The target is a DUF2487 domain-containing protein from Bacillaceae.

Target sequence: MKWVPQDIDMYLQAKEYVDTAVLPLLPVSFDEDMKQTASMTEFITILSIQLERQLKGRLLLLPGFSYLKSVEEDKLVEHLKVWETKILQKGFKHVFYVTSDSQWKTRENDLNGPLIWLPSLPLENMDEQYKTSILEEQVKQLLNIFIQKWRENEEM

Starting minibinder sequence: NNSLKEEMREMFERFYQSALEKGDDALAAFYLSLMKIVFGNEDMDEEAIKQFIAIMKSAYEQGQAQ

All structures and effects on binding are computed predictions, presumably reasonable but not measured.

## Step 1: Positions 44 and 51

Incorporating p.Met44Pro + p.Gln51Phe is predicted to reduce affinity. Originally, the binder's loop residue Met44 rests on target Tyr130, and Gln51 in helix 3 hydrogen-bonds to the backbone of target Asn125. The variant docks differently: Pro44 only grazes target Lys105 and Trp117, while Phe51 meets target Leu118, Gln138 and Gln141. Either substitution could drive the shift, and neither is kept.

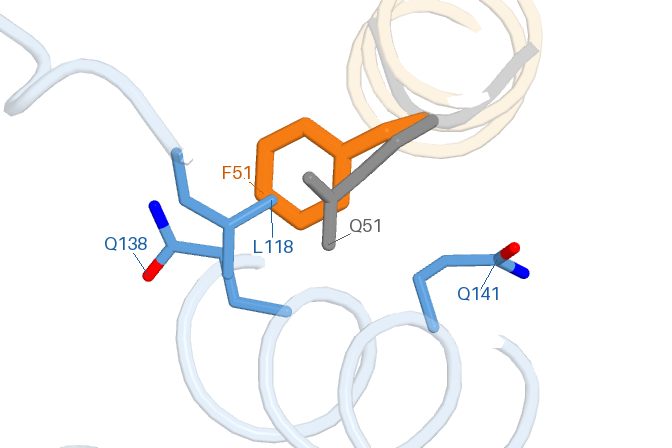
Substitution p.Gln51Phe with the old binder overlaid on the new pose, showing the old side chain in gray, the new in orange, and target Leu118, Gln138 and Gln141 in blue. Throughout, dashed lines are the polar contacts of just the one model drawn; the description keeps to bonds found in a majority of the models.

## Step 2: Positions 27 and 41

Predicted binding under p.Leu27Tyr + p.Asn41Ser is severely impaired. Leu27 in helix 2 lies against target Trp117 and Pro119, whereas loop residue Asn41 only brushes target Tyr130. The variant cannot be placed reliably. Tyrosine may be too bulky for the leucine's site, although serine could also contribute.

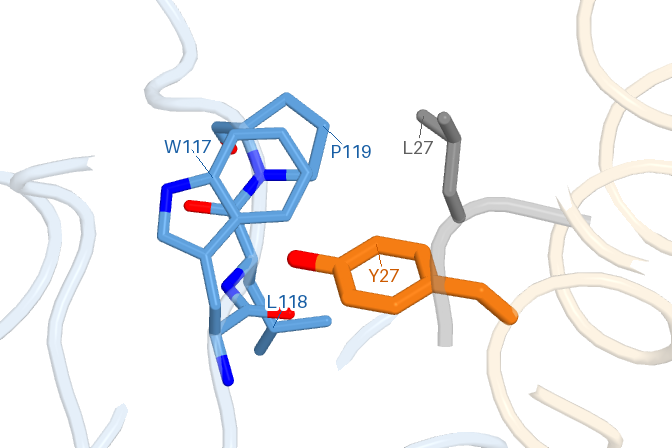
Substitution p.Leu27Tyr, overlaid on the earlier pose, near target Trp117, Leu118 and Pro119.

## Step 3: Position 62

In the p.Gln62Asn variant, modelled binding is far weaker than in the best design so far. Gln62 in helix 3 contacts target Trp117 and Pro119 and hydrogen-bonds to the Ser120 backbone. Asparagine offers the same amide one carbon shorter, so lost reach is a plausible cause, but no dependable pose confirms it.

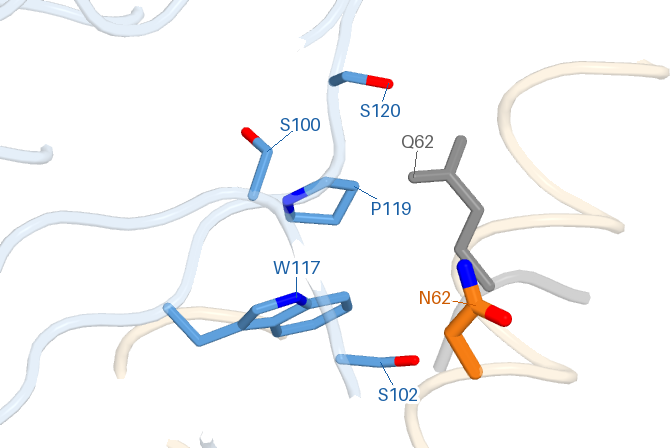
Substitution p.Gln62Asn near target Trp117, Pro119 and Ser120.

## Step 4: Position 41

The substitution p.Asn41Leu appears detrimental to predicted binding. Leucine turns the loop's glancing touch on target Tyr130 into packing, and binder Phe52 gains contact with target Ile134. These gains do not explain the decline.

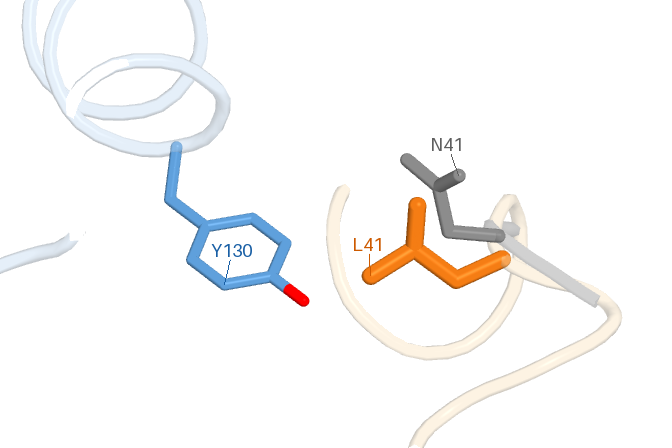
Substitution p.Asn41Leu beside target Tyr130.

## Step 5: Positions 51 and 66

Incorporating p.Gln51Tyr + p.Gln66Trp is expected to reduce affinity sharply. Large aromatics replace Gln51, which bonds to the backbone of target Asn125, and terminal Gln66, which leans on target Lys105. No convincing pose emerges, and the two effects cannot be separated. The starting sequence remains the best design so far.

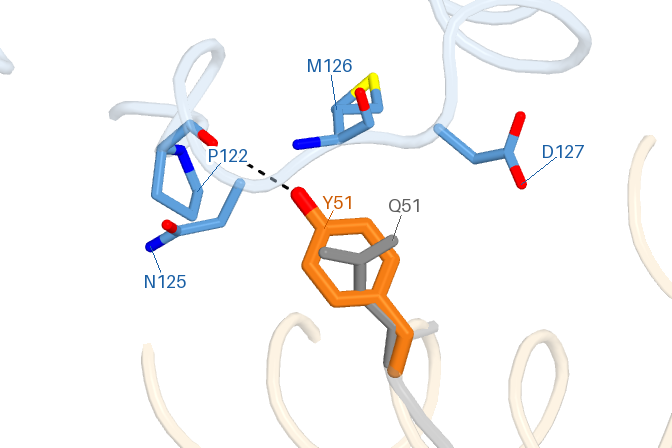
Substitution p.Gln51Tyr near target Pro122, Asn125 and Met126.

## Step 6: Position 37

Predicted binding under p.Ile37Val is improved. Valine retains this helix 2 position's contacts with target Ser133 and Ile134. Binder Phe52 now reaches target Met126 and binder Ile55 reaches target Leu121, although Gln62 loses its hydrogen bond to target Ser120. The smaller side chain may let neighbouring surfaces settle together. Val37 is carried forward.

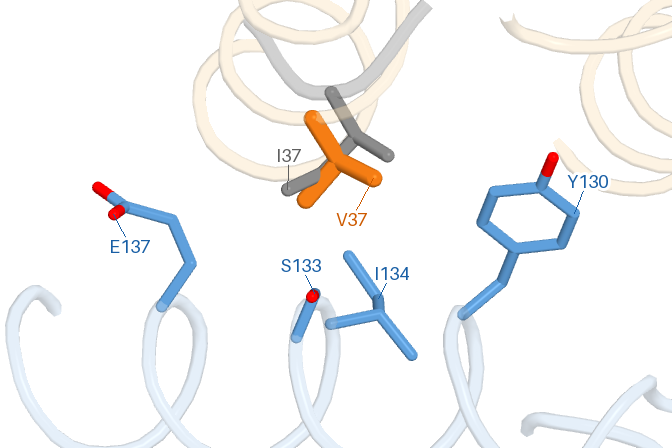
Substitution p.Ile37Val beside target Ser133 and Ile134.

## Step 7: Positions 25 and 30

In the p.Asp25Ser + p.Phe30Arg variant, computed binding is much weaker than in the best design so far. Within helix 2, Asp25 only skims target Ile145 and Gln148, but Phe30 nestles against target Pro119, Leu121 and Gln138. The variant has no reliable placement. A charge in this largely nonpolar site is the likelier cause, though the pair does not isolate it.

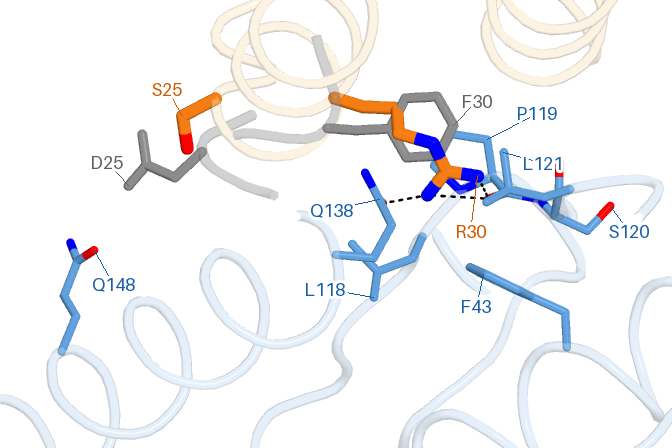
Substitutions p.Asp25Ser + p.Phe30Arg with target Pro119, Leu121, Gln138 and Gln148.

## Step 8: Positions 24 and 63

The pair p.Asp24Ser + p.Gly63Arg appears highly detrimental to predicted binding. Loop residue Asp24 forms a salt bridge with target Lys105, and Gly63 in helix 3 lightly touches that lysine and target Trp117. The variant's pose is uncertain, but removing an acid while adding a bulky cation near lysine could both be costly.

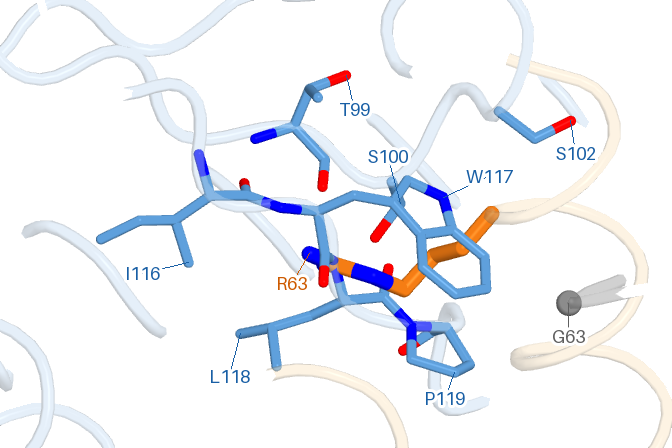
Substitution p.Gly63Arg, overlaid on the earlier pose, near target Ser100, Ser102 and Trp117.

## Step 9: Position 30

Incorporating p.Phe30Trp is predicted to boost affinity. Tryptophan preserves phenylalanine's contacts with target Pro119, Leu121 and Gln138, adds Leu118, and hydrogen-bonds to the Pro119 backbone. Its broad ring and NH donor probably suit a site that combines nonpolar surface with a free carbonyl. Although binder Gln51 loses contact with target Met126, Trp30 is carried forward.

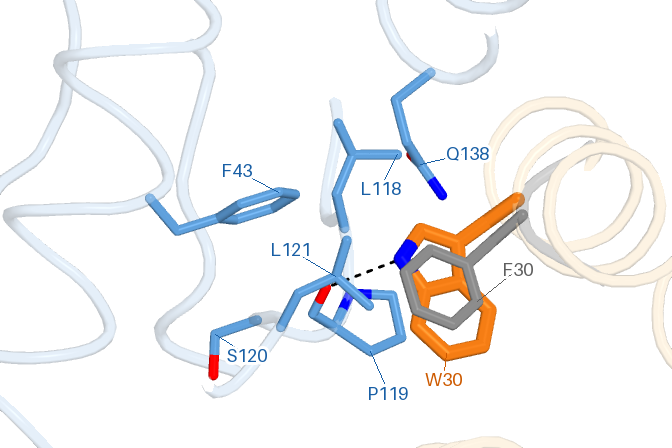
Substitution p.Phe30Trp among target Leu118, Pro119, Leu121 and Gln138.

## Step 10: Position 40

Modelled binding under p.Gly40Lys is impaired. Gly40 in helix 2 has no consistent target contact. Lysine forms a salt bridge with target Glu137, but binder Lys36 loses its own bridge to that residue, and nearby packing rearranges. The substitution seemingly trades one bridge for another while bringing more positive charge near target Lys140.

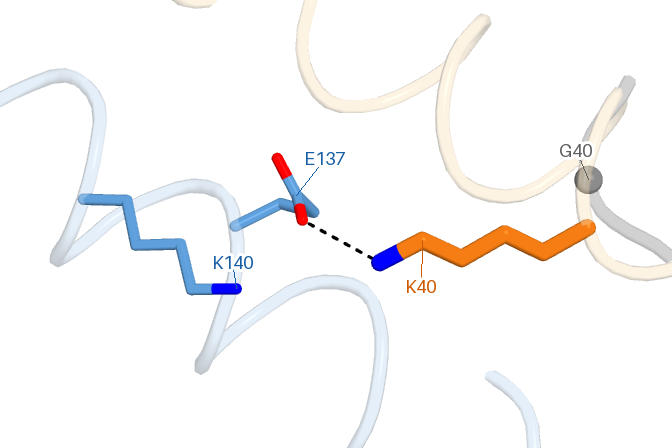
Substitution p.Gly40Lys near target Glu137 and Lys140.

## Step 11: Position 30

In the p.Trp30Arg variant, predicted binding is far weaker than in the best design so far. Arginine still lies against target Pro119, Leu121 and Gln138, and it hydrogen-bonds to Gln138 and the Pro119 and Ser120 backbones. However, contact with target Leu118 disappears, as does binder Asp25's hydrogen bond to target Gln148. The new bonds probably cannot repay the cost of burying a charge and losing the aromatic ring.

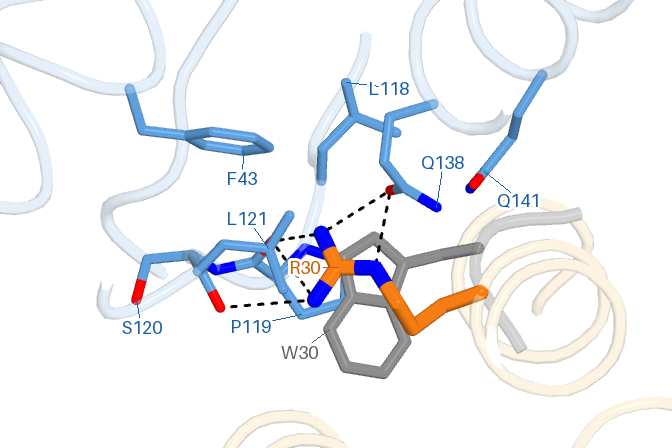
Substitution p.Trp30Arg among target Leu118, Pro119, Ser120, Leu121 and Gln138.

## Step 12: Positions 26 and 27

The pair p.Ala26Lys + p.Leu27Glu appears strongly detrimental to computed binding. In helix 2, Ala26 sits against target Ile145, and Leu27 against target Trp117 and Pro119. No trustworthy pose results. Charged side chains presumably match these hydrophobic surfaces poorly, though neither can be blamed alone.

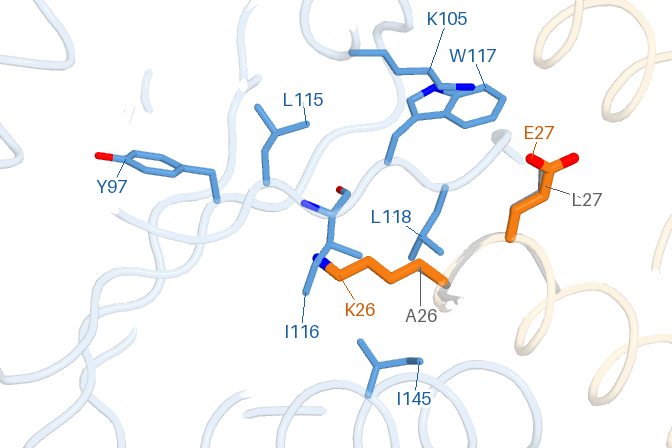
Substitutions p.Ala26Lys + p.Leu27Glu, overlaid on the earlier pose, near target Trp117 and Ile145.

## Step 13: Position 26

Incorporating p.Ala26Asn is expected to reduce affinity. Asparagine keeps the contact with target Ile145 and gains a backbone-mediated hydrogen bond with target Gln141. Despite further gains elsewhere, binder Asp25 loses its bond to target Gln148, and target Glu137 loses both packing with binder Ser33 and its bridge to binder Lys36. The larger, polar residue may disturb how helix 2 sits.

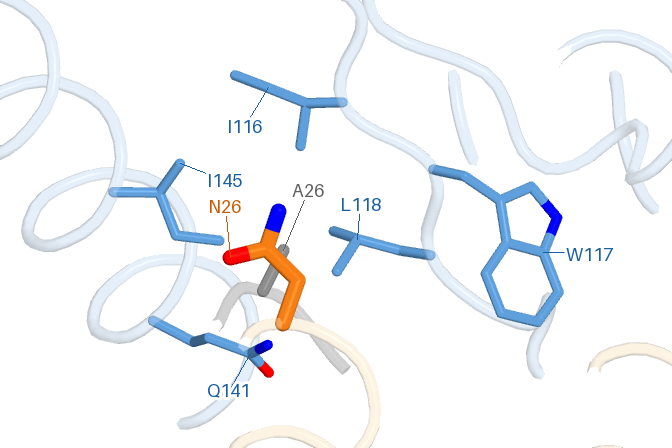
Substitution p.Ala26Asn near target Gln141 and Ile145.

## Step 14: Position 52

Predicted binding under p.Phe52Trp is impaired. Phe52 in helix 3 contacts target Met126 and Tyr130; tryptophan keeps the former but exchanges the latter for Ile134. Binder Leu34 and Asn41 gain contacts, yet Met44 and Ala48 leave target Tyr130, and Gln51 loses its bond to target Asn125. The bigger ring probably displaces its neighbours.

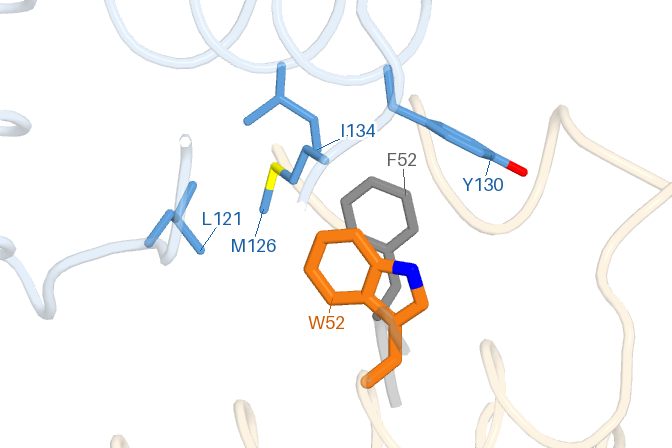
Substitution p.Phe52Trp among target Met126, Tyr130 and Ile134.

## Step 15: Positions 41 and 62

In the p.Asn41His + p.Gln62Glu variant, modelled binding is stronger than in the best design so far. Where Asn41 has no stable contact, histidine rests on target Tyr130 and Ser133 and hydrogen-bonds to that serine. Glu62 retains glutamine's contact with target Trp117 and adds target Ser102. A polar ring plausibly suits the first site, and glutamate preserves reach at the second, but credit cannot be divided. Both are carried forward.

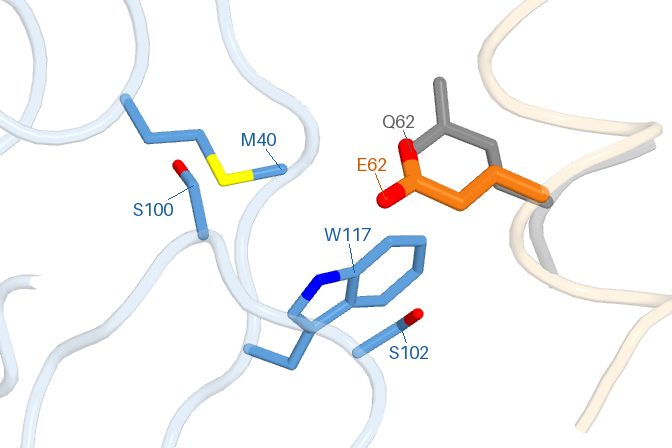
Substitution p.Gln62Glu near target Ser102 and Trp117.

## Step 16: Position 59

The substitution p.Ala59Phe appears severely detrimental to predicted binding. Ala59 in helix 3 fits against target Pro119. Phenylalanine also reaches target Trp117, but binder Leu27 loses contact with Pro119. Binder Ala26 exchanges packing on target Ile145 for a backbone hydrogen bond with target Gln141, and Asp25 releases target Gln148. The ring likely crowds helix 2, and alanine stays.

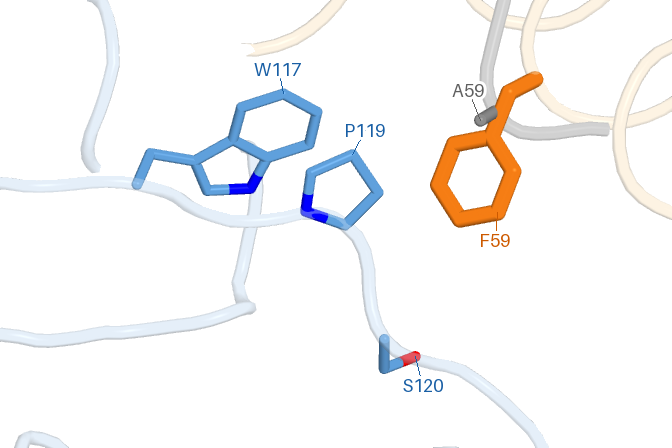
Substitution p.Ala59Phe near target Trp117, Pro119 and Ser120.

## What the target favors

The best design overall carries p.Phe30Trp + p.Ile37Val + p.Asn41His + p.Gln62Glu. Its interface is confidently modelled, and its predicted binding is far better than that of the starting design.

Final sequence: NNSLKEEMREMFERFYQSALEKGDDALAAWYLSLMKVVFGHEDMDEEAIKQFIAIMKSAYEEGQAQ

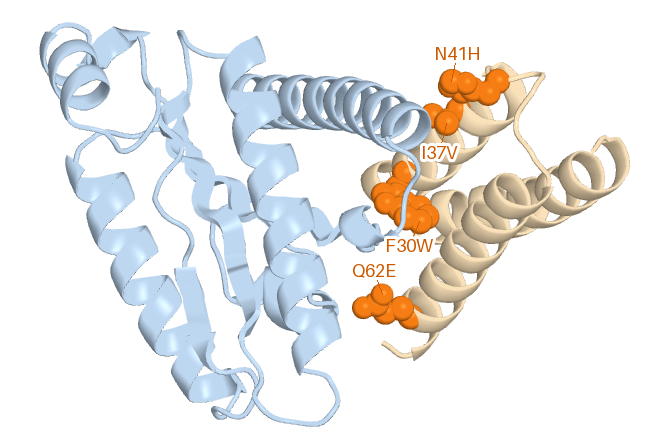
The final complex, with the target in pale blue, the binder in pale orange and the substituted side chains as orange spheres.

The predictions favor a closely fitted hydrophobic cluster around target Pro119: tryptophan at binder position 30, leucine at 27 and a small alanine at 59. Toward target Tyr130, Ser133 and Ile134, they prefer valine over isoleucine at 37 and phenylalanine over tryptophan at 52, with Met44 and Ala48 covering the tyrosine. His41 and Glu62 are favored as a pair.

Around this core, the best design keeps Ala26 against target Ile145, salt bridges from Asp24 and Lys36 to target Lys105 and Glu137, and hydrogen bonds from Asp25 and Gln51 to target Gln148 and Asn125. The predictions disfavor arginine at 30, extra bulk at 26, 52 or 59, a shorter side chain at 62, lysine at 40 and leucine at 41, even where these add contacts.